# Designing an antibody Fv against a DUF3791 protein

Target, a DUF3791 domain-containing protein from Bacteroidales (residues unprefixed): MNLDVNQDNLYLFLPGKIASVASIIAANAHCSTLEAMQRFYASVTYQGLEKEETKLWHLGAVALYEMYCNQVADTSENK

Starting Fv (heavy chain H: and light chain L:, each numbered sequentially): VH: QVQLVQSGGGVVQPGRSLKLSCLASGYNFTSYFMNWVKQRPGRGLEWIGRIFPYDGNTHYNQDFKDRFTISRDKSKNTLYLQMNSLRPEDTAVYYCARRGYYGFGDWGQGTLVTVSS VL: DIQMTQSPSTLSASVGDRVTITCKASENIEWDLSWYQQKPGKAPKLLIYGASSLNTGVPSRFSGSGSGTDFTLTISSLQPDDFATYYCGQNENYPLTFGQGTKVEVK

Folding the sequences together gives this model.
Amino acid sequence: MNLDVNQDNLYLFLPGKIASVASIIAANAHCSTLEAMQRFYASVTYQGLEKEETKLWHLGAVALYEMYCNQVADTSENK
Amino acid sequence: QVQLVQSGGGVVQPGRSLKLSCLASGYNFTSYFMNWVKQRPGRGLEWIGRIFPYDGNTHYNQDFKDRFTISRDKSKNTLYLQMNSLRPEDTAVYYCARRGYYGFGDWGQGTLVTVSS
Amino acid sequence: DIQMTQSPSTLSASVGDRVTITCKASENIEWDLSWYQQKPGKAPKLLIYGASSLNTGVPSRFSGSGSGTDFTLTISSLQPDDFATYYCGQNENYPLTFGQGTKVEVK
Repeated sequence: MNLDVNQDNLYLFLPGKIASVASIIAANAHCSTLEAMQRFYASVTYQGLEKEETKLWHLGAVALYEMYCNQVADTSENK
Repeated sequence: QVQLVQSGGGVVQPGRSLKLSCLASGYNFTSYFMNWVKQRPGRGLEWIGRIFPYDGNTHYNQDFKDRFTISRDKSKNTLYLQMNSLRPEDTAVYYCARRGYYGFGDWGQGTLVTVSS
Repeated sequence: DIQMTQSPSTLSASVGDRVTITCKASENIEWDLSWYQQKPGKAPKLLIYGASSLNTGVPSRFSGSGSGTDFTLTISSLQPDDFATYYCGQNENYPLTFGQGTKVEVK
């Protein structure tokens, strides 16, 4: 609440959001939180999240988790 | 154009079961989370749970977890809600809804379930 | 669970009025708040997501603001089509939850 979010300060908001998404991934994929974080960091969803211009930082952990799942599903079909 | 067409409602006695259906078209059924939402007459919206049709993974609101089951048939592009041990407070309109990244963007027309003693 | 509380429950207004509806979350949900419009006998319709982003096709007289726990939906000049019930909903954590609704009715 202290600043307008921009590319220079976005990093202050991401760690909590990443941890929350990773917890959801871990619970649903039955993997460790560390494995879940690695999967999320490698995802197209995270690539967008780290860019302020995408406005994905407005989305909550559930929304980001669902976006992650959709993109993983599309990639897994190899088509 | 996305369409969600619901069926399977009706009037049932307490203690009975009902299975609601939601036929999806106009998009890749396996790529979006699908949800069920309850709305009692004159009341607000209550999320029941969701399923990811790609792998069948589910998550439930605890209030419904013991009596309601969400499933899907990928070959029929159909989402289901199995409702067991029905009670008068289950009387409501039930919506299926597709979640986009930003919220519930597509909704079925709603199915009325009436549980009368 | 994250509880969503709307106010007012009912609001009487005339065409042309500026209408303001508030939604309060029981814990910080950052910007993950959506607004829905529902007319009798119809399914809800998504108006605003991410607290302030207009969904496709939604008139610009609708706007949303807020972050954290306090959010506002504003209709700058109420039109006849806007008499409806409005709900907020959060996407921050499971279970997904909604406010109890605000009915906007003819004065």

All structures and shifts in binding described here are predictions, not measurements.

## Candidate 1

Problem: Predicted gain, loss or no change from L:Trp31 to Tyr?

Solution: No change. In CDR-L1, the smaller ring keeps Trp57 and His58 but loses Val5 and Phe13, which seem dispensable. The starting design remains the reference, the best so far.

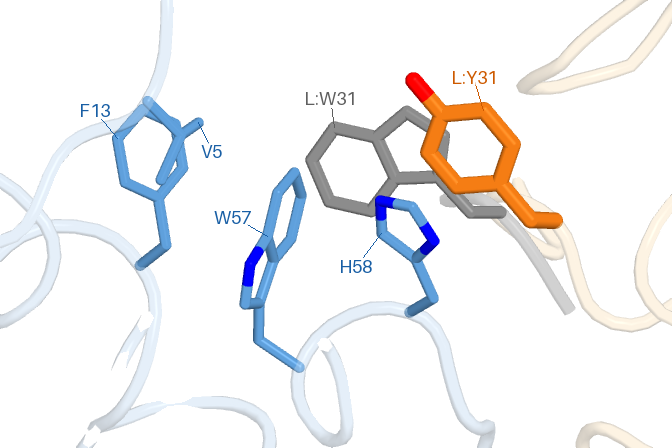
L:Trp31 to Tyr near Val5, Phe13, Trp57 and His58, with the old side chain gray, the new orange and target residues blue. In every panel, a dashed line is a polar contact in that particular model; the text counts only contacts that most of the models share.

## Candidate 2

Problem: Does L:Glu92 to Gln improve or worsen predicted binding?

Solution: It improves it, and becomes the reference. Both CDR-L3 side chains only graze Gly60, Ala61 and Val62, so contacts offer no explanation. Removing a negative charge beside this uncharged stretch may help.

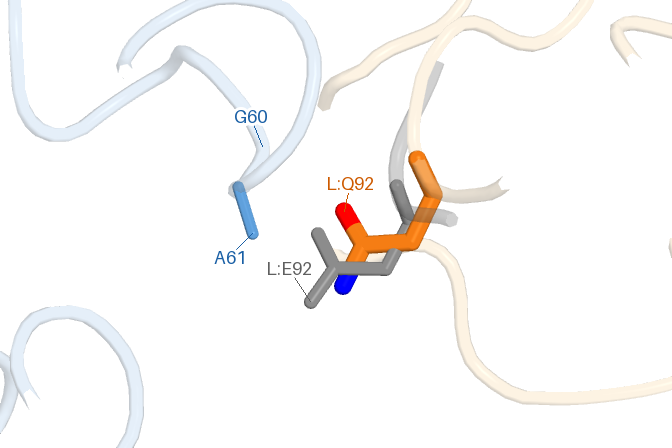
L:Glu92 to Gln beside Gly60 and Ala61.

## Candidate 3

Problem: Is H:Ser31 to His likely to strengthen binding?

Solution: No, it is probably neutral. In CDR-H1, histidine keeps serine's hydrogen bond to Asp74, adds bonds to Asn70 and Glu77, and lies against the target's helix. Extra contacts need not pay, and serine stays.

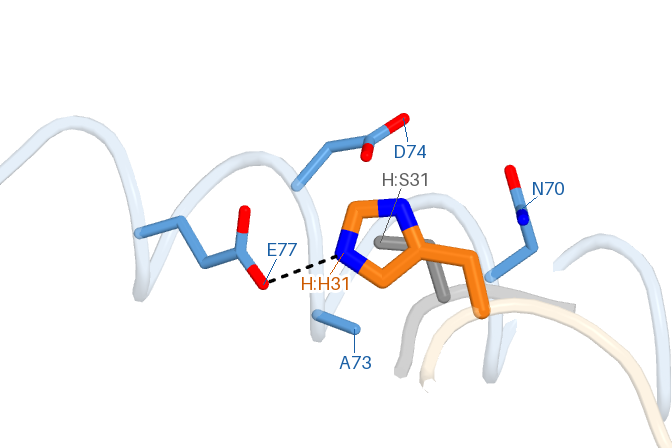
H:Ser31 to His with Asn70, Ala73, Asp74 and Glu77.

## Candidate 4

Problem: Is H:Arg50 to Asn, together with L:Leu96 to His, expected to favour binding?

Solution: Yes, greatly, and both enter the reference. The arginine in CDR-H2 hardly reached Asn28 and Tyr65, and the leucine in CDR-L3 only brushed Val62. Both replacements hydrogen-bond to Glu66, while H:Asn57 and H:His59 gain contacts with Tyr65. Compact polar groups plausibly fit well here, but neither change can be credited alone.

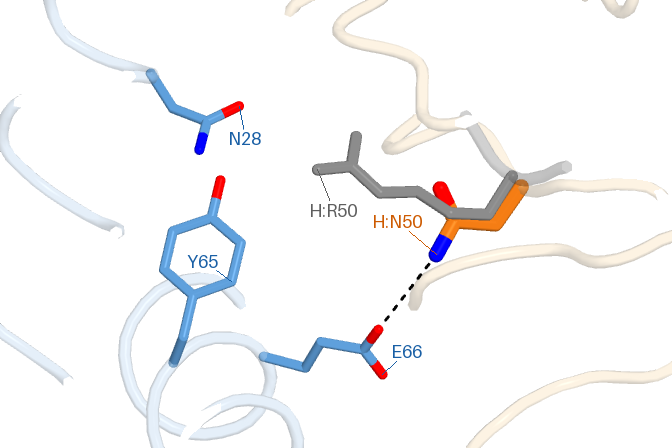
H:Arg50 to Asn with Asn28, Tyr65 and Glu66.

## Candidate 5

Problem: Is a gain, a loss or no change predicted for H:Gly100 to Asn?

Solution: No change, so glycine stays. Neither residue holds a lasting target contact from this CDR-H3 position. Elsewhere, new hydrogen bonds to Asn70 may offset those lost to Glu66 and Ala63.

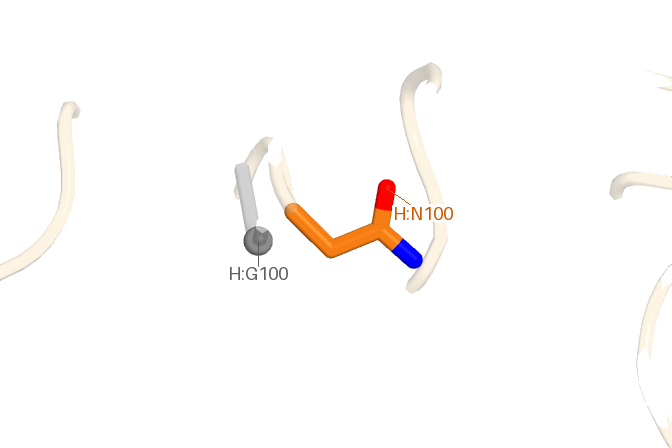
H:Gly100 to Asn, with no target residue near enough to draw.

## Candidate 6

Problem: Does pairing H:Asn50 to Leu with L:Trp31 to Tyr improve or worsen modelled binding?

Solution: It worsens it, and both are dropped. Leucine cannot make asparagine's hydrogen bond to Glu66, and tyrosine keeps His58 but loses Val5 and Trp57. Since tyrosine alone was neutral in an earlier design, a greasy side chain beside the carboxylate is the likelier cause.

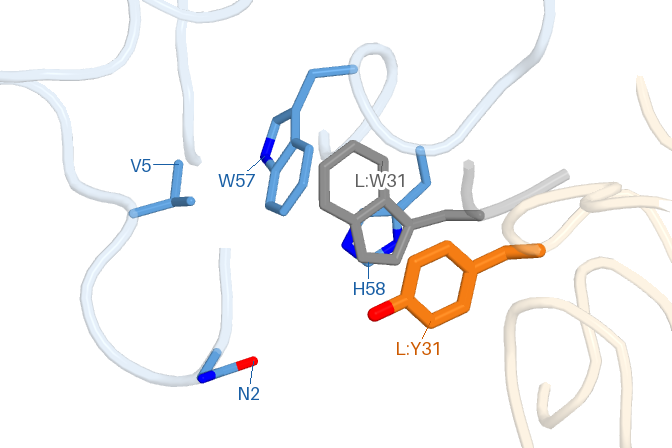
L:Trp31 to Tyr with Val5, Trp57 and His58.

## Candidate 7

Problem: Is L:His96 to Phe likely to tighten binding?

Solution: No, it is probably neutral, and histidine stays. Phenylalanine trades the hydrogen bond to Glu66 for packing against Val62. That bond therefore looks replaceable, perhaps because Glu66 has other partners.

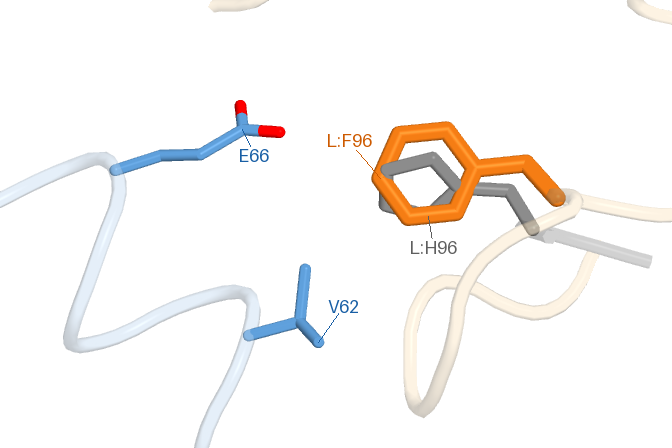
L:His96 to Phe with Val62 and Glu66.

## Candidate 8

Problem: Would you expect L:Tyr94 to Arg to favour binding?

Solution: No, it is predicted to be unfavourable, so tyrosine stays. This CDR-L3 ring rests on Val62 and Glu66 and hydrogen-bonds to the latter. Arginine keeps Val62 and forms a salt bridge with Glu66, but H:Asn57 and H:His59 lose Tyr65. The ring's shape may matter more than added charge.

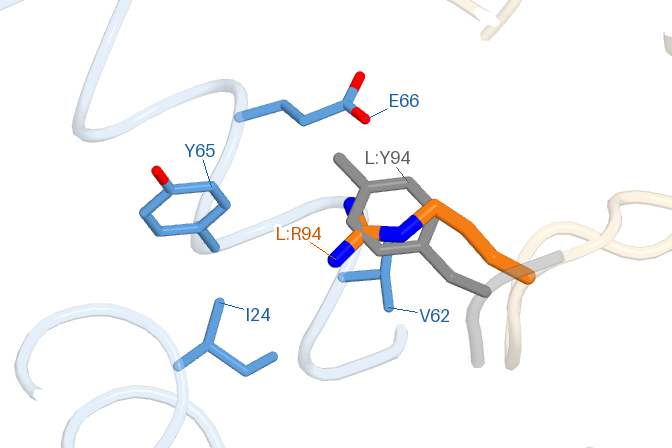
L:Tyr94 to Arg with Val62, Tyr65 and Glu66.

## Candidate 9

Problem: Predicted gain, loss or no change from H:Arg99 to Ala plus L:Gln92 to Pro?

Solution: A loss, and neither is kept. Alanine removes CDR-H3's salt bridge with Glu66. Proline keeps the backbone bond to Val62 and meets Gly60, but gives up the hydrogen bond glutamine now makes to Ala61's backbone. The lost salt bridge is a plausible cause, though the pair cannot be separated.

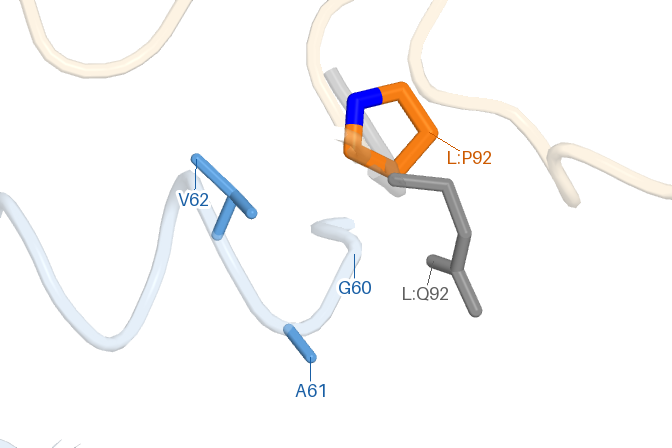
L:Gln92 to Pro with Gly60, Ala61 and Val62.

## Candidate 10

Problem: Does H:His59 to Met improve or worsen computed binding?

Solution: It worsens it, so histidine stays. From CDR-H2, its ring hydrogen-bonds to Asn28 and leans on Tyr65, whereas methionine merely brushes Asn28. H:Asn50 and H:Asn57 also lose hydrogen bonds, suggesting that the polar ring supports its neighbours.

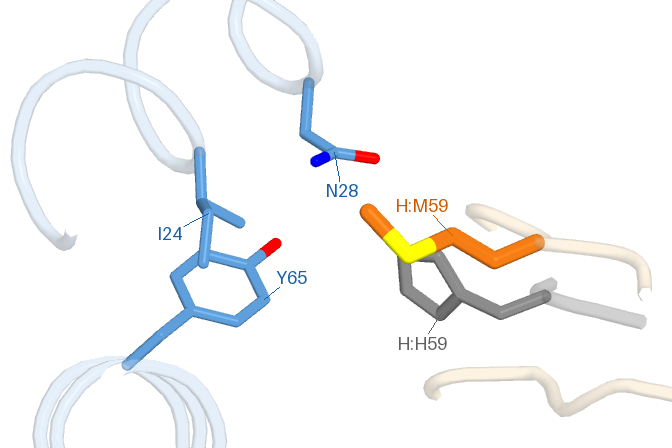
H:His59 to Met with Asn28 and Tyr65.

## Candidate 11

Problem: Is L:Asp32 to Tyr likely to strengthen binding?

Solution: No, it probably weakens it greatly, and aspartate stays. This CDR-L1 residue sits against the Leu59–Gly60 loop, bonding to the backbone of His58 and Gly60. Tyrosine makes its own bonds to Lys17, His58 and Leu59, but L:Asn91 and L:Gln92 lose bonds to the backbone from Ala61 to Ala63. Its bulk may push CDR-L3 out of place.

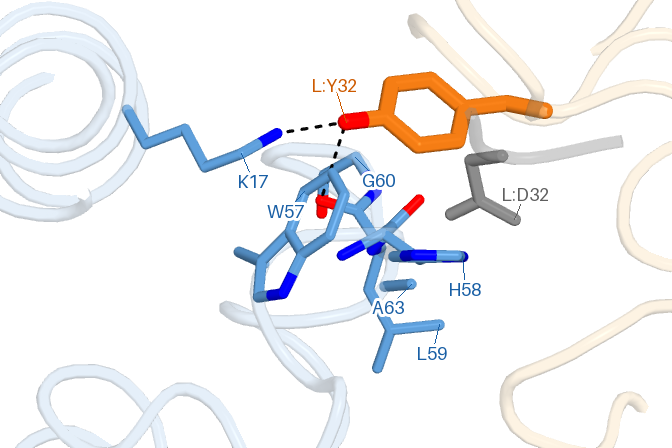
L:Asp32 to Tyr with Lys17, His58, Leu59 and Gly60.

## Candidate 12

Problem: Is H:Phe52 to Asp a favourable change for predicted binding?

Solution: No, it is unfavourable, and is discarded. The CDR-H2 ring covers Cys69, Asn70 and Ala73, while aspartate scarcely reaches Cys69, and CDR-H1 loses hydrogen bonds to Asp74 and Glu77. A short, negative side chain seems ill suited to this acidic helix.

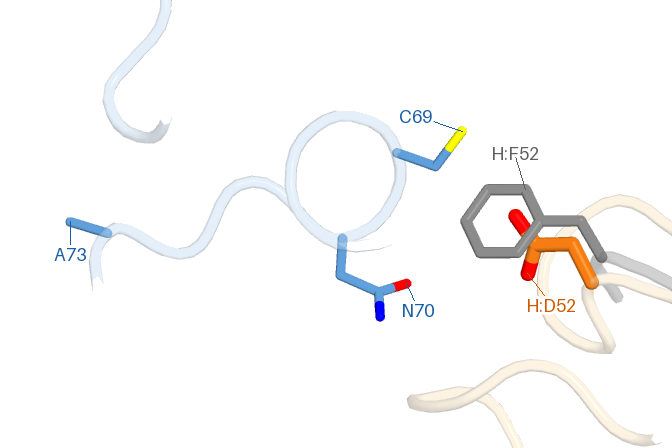
H:Phe52 to Asp with Cys69, Asn70 and Ala73.

## Candidate 13

Problem: Does the model give a gain, a loss or no change for H:Phe52 to His?

Solution: A gain, making this the reference. Histidine gives up Ala73 but still covers Cys69, and now hydrogen-bonds to Asn70. CDR-H1 also gains packing along the helix. Unlike aspartate, histidine offers both a ring and a hydrogen-bond donor, which may explain the difference.

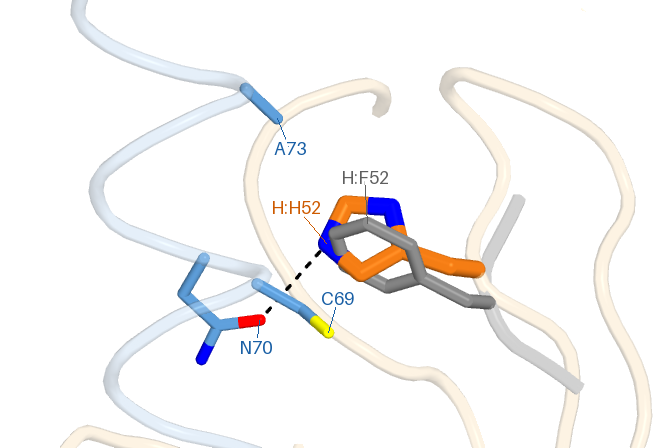
H:Phe52 to His with Cys69, Asn70 and Ala73.

## Candidate 14

Problem: Does L:Gln92 to Ser improve or worsen predicted binding?

Solution: Neither; it looks neutral, and glutamine stays. Serine loses the bond to Ala61 but keeps the backbone pairing with Val62. This fits the idea that glutamine helped by removing glutamate's charge.

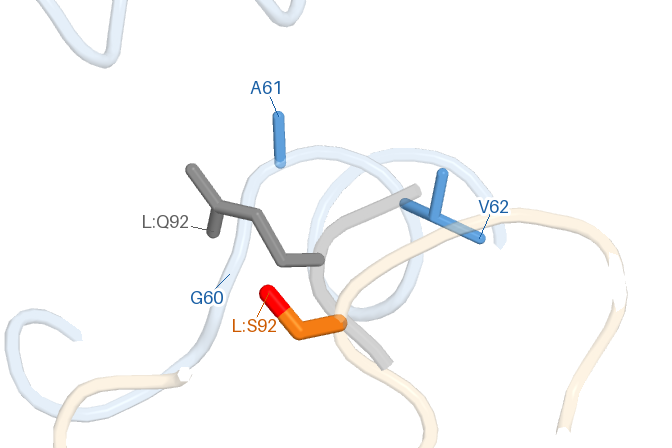
L:Gln92 to Ser with Gly60, Ala61 and Val62.

## Candidate 15

Problem: Are L:Asn91 to Met and L:His96 to Lys together likely to strengthen binding?

Solution: No, they are probably neutral, and neither is kept. In CDR-L3, methionine preserves the bonds to Val62 and Ala63, which run through the backbone. Lysine turns the hydrogen bond with Glu66 into a salt bridge. Both positions seem tolerant, although opposing effects could cancel.

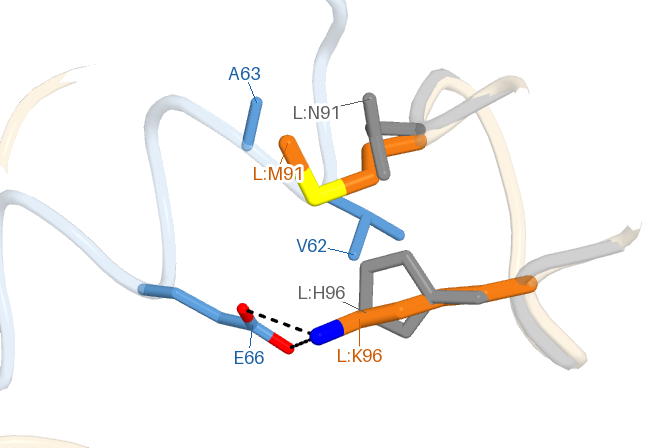
L:Asn91 to Met and L:His96 to Lys with Val62, Ala63 and Glu66.

## Candidate 16

Problem: Is H:Tyr32 to His expected to favour binding?

Solution: It looks neither favourable nor harmful, so tyrosine stays. Either ring in CDR-H1 rests against Asn70 and no other contact shifts, suggesting that both serve equally.

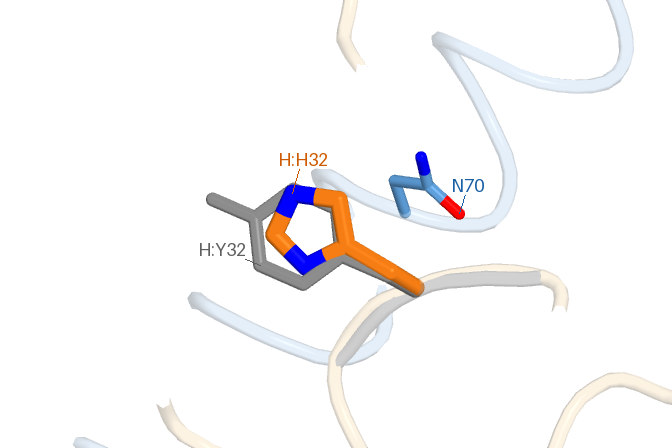
H:Tyr32 to His beside Asn70.

## Candidate 17

Problem: Predicted gain, loss or no change from H:Ser31 to Thr?

Solution: No change, and serine stays. Threonine loses the hydrogen bond to Asp74 but sits against both Ala73 and Asp74. With histidine also neutral, this position appears permissive.

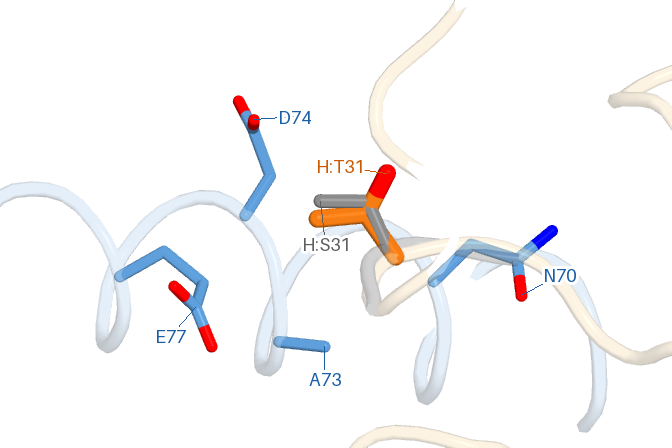
H:Ser31 to Thr with Asn70, Ala73, Asp74 and Glu77.

## What this target wants

The best design is candidate 13, which carries H:Arg50 to Asn, H:Phe52 to His, L:Glu92 to Gln and L:Leu96 to His. It is predicted to bind far better than the start, with a confidently modelled interface.

Final sequence: VH: QVQLVQSGGGVVQPGRSLKLSCLASGYNFTSYFMNWVKQRPGRGLEWIGNIHPYDGNTHYNQDFKDRFTISRDKSKNTLYLQMNSLRPEDTAVYYCARRGYYGFGDWGQGTLVTVSS VL: DIQMTQSPSTLSASVGDRVTITCKASENIEWDLSWYQQKPGKAPKLLIYGASSLNTGVPSRFSGSGSGTDFTLTISSLQPDDFATYYCGQNQNYPHTFGQGTKVEVK

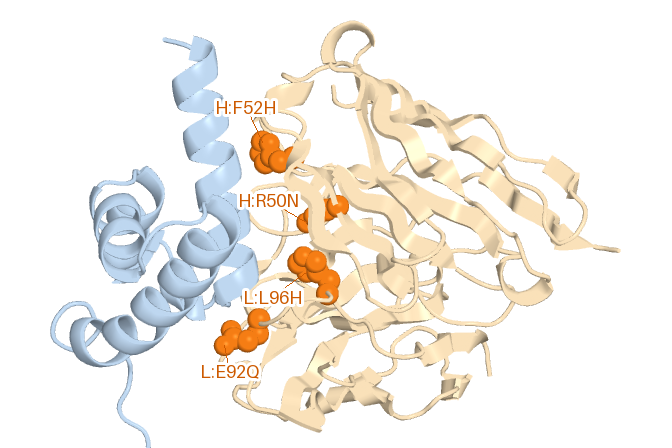
The final complex, with the target pale blue, the binder pale orange and side chains that differ from the start as orange spheres.

The predictions favour polar partners around the target's Glu66: H:Asn50, the ring of L:Tyr94 and probably the positive charge of H:Arg99, with His, Phe or possibly Lys acceptable at L:96. They also favour polar rings at H:52, against Cys69 and Asn70, and at H:59, against Asn28 and Tyr65.

Along the target's backbone from His58 to Ala63, they favour the compact L:Asp32, an uncharged Gln or Ser at L:92, and intact backbone bonds from CDR-L3. H:31, H:32, H:100 and L:31 tolerate the alternatives tried.

They argue against bulk at L:32, negative charge at H:52 or L:92, flexible chains in place of the rings at H:59 and L:94, and probably a hydrophobic side chain at H:50.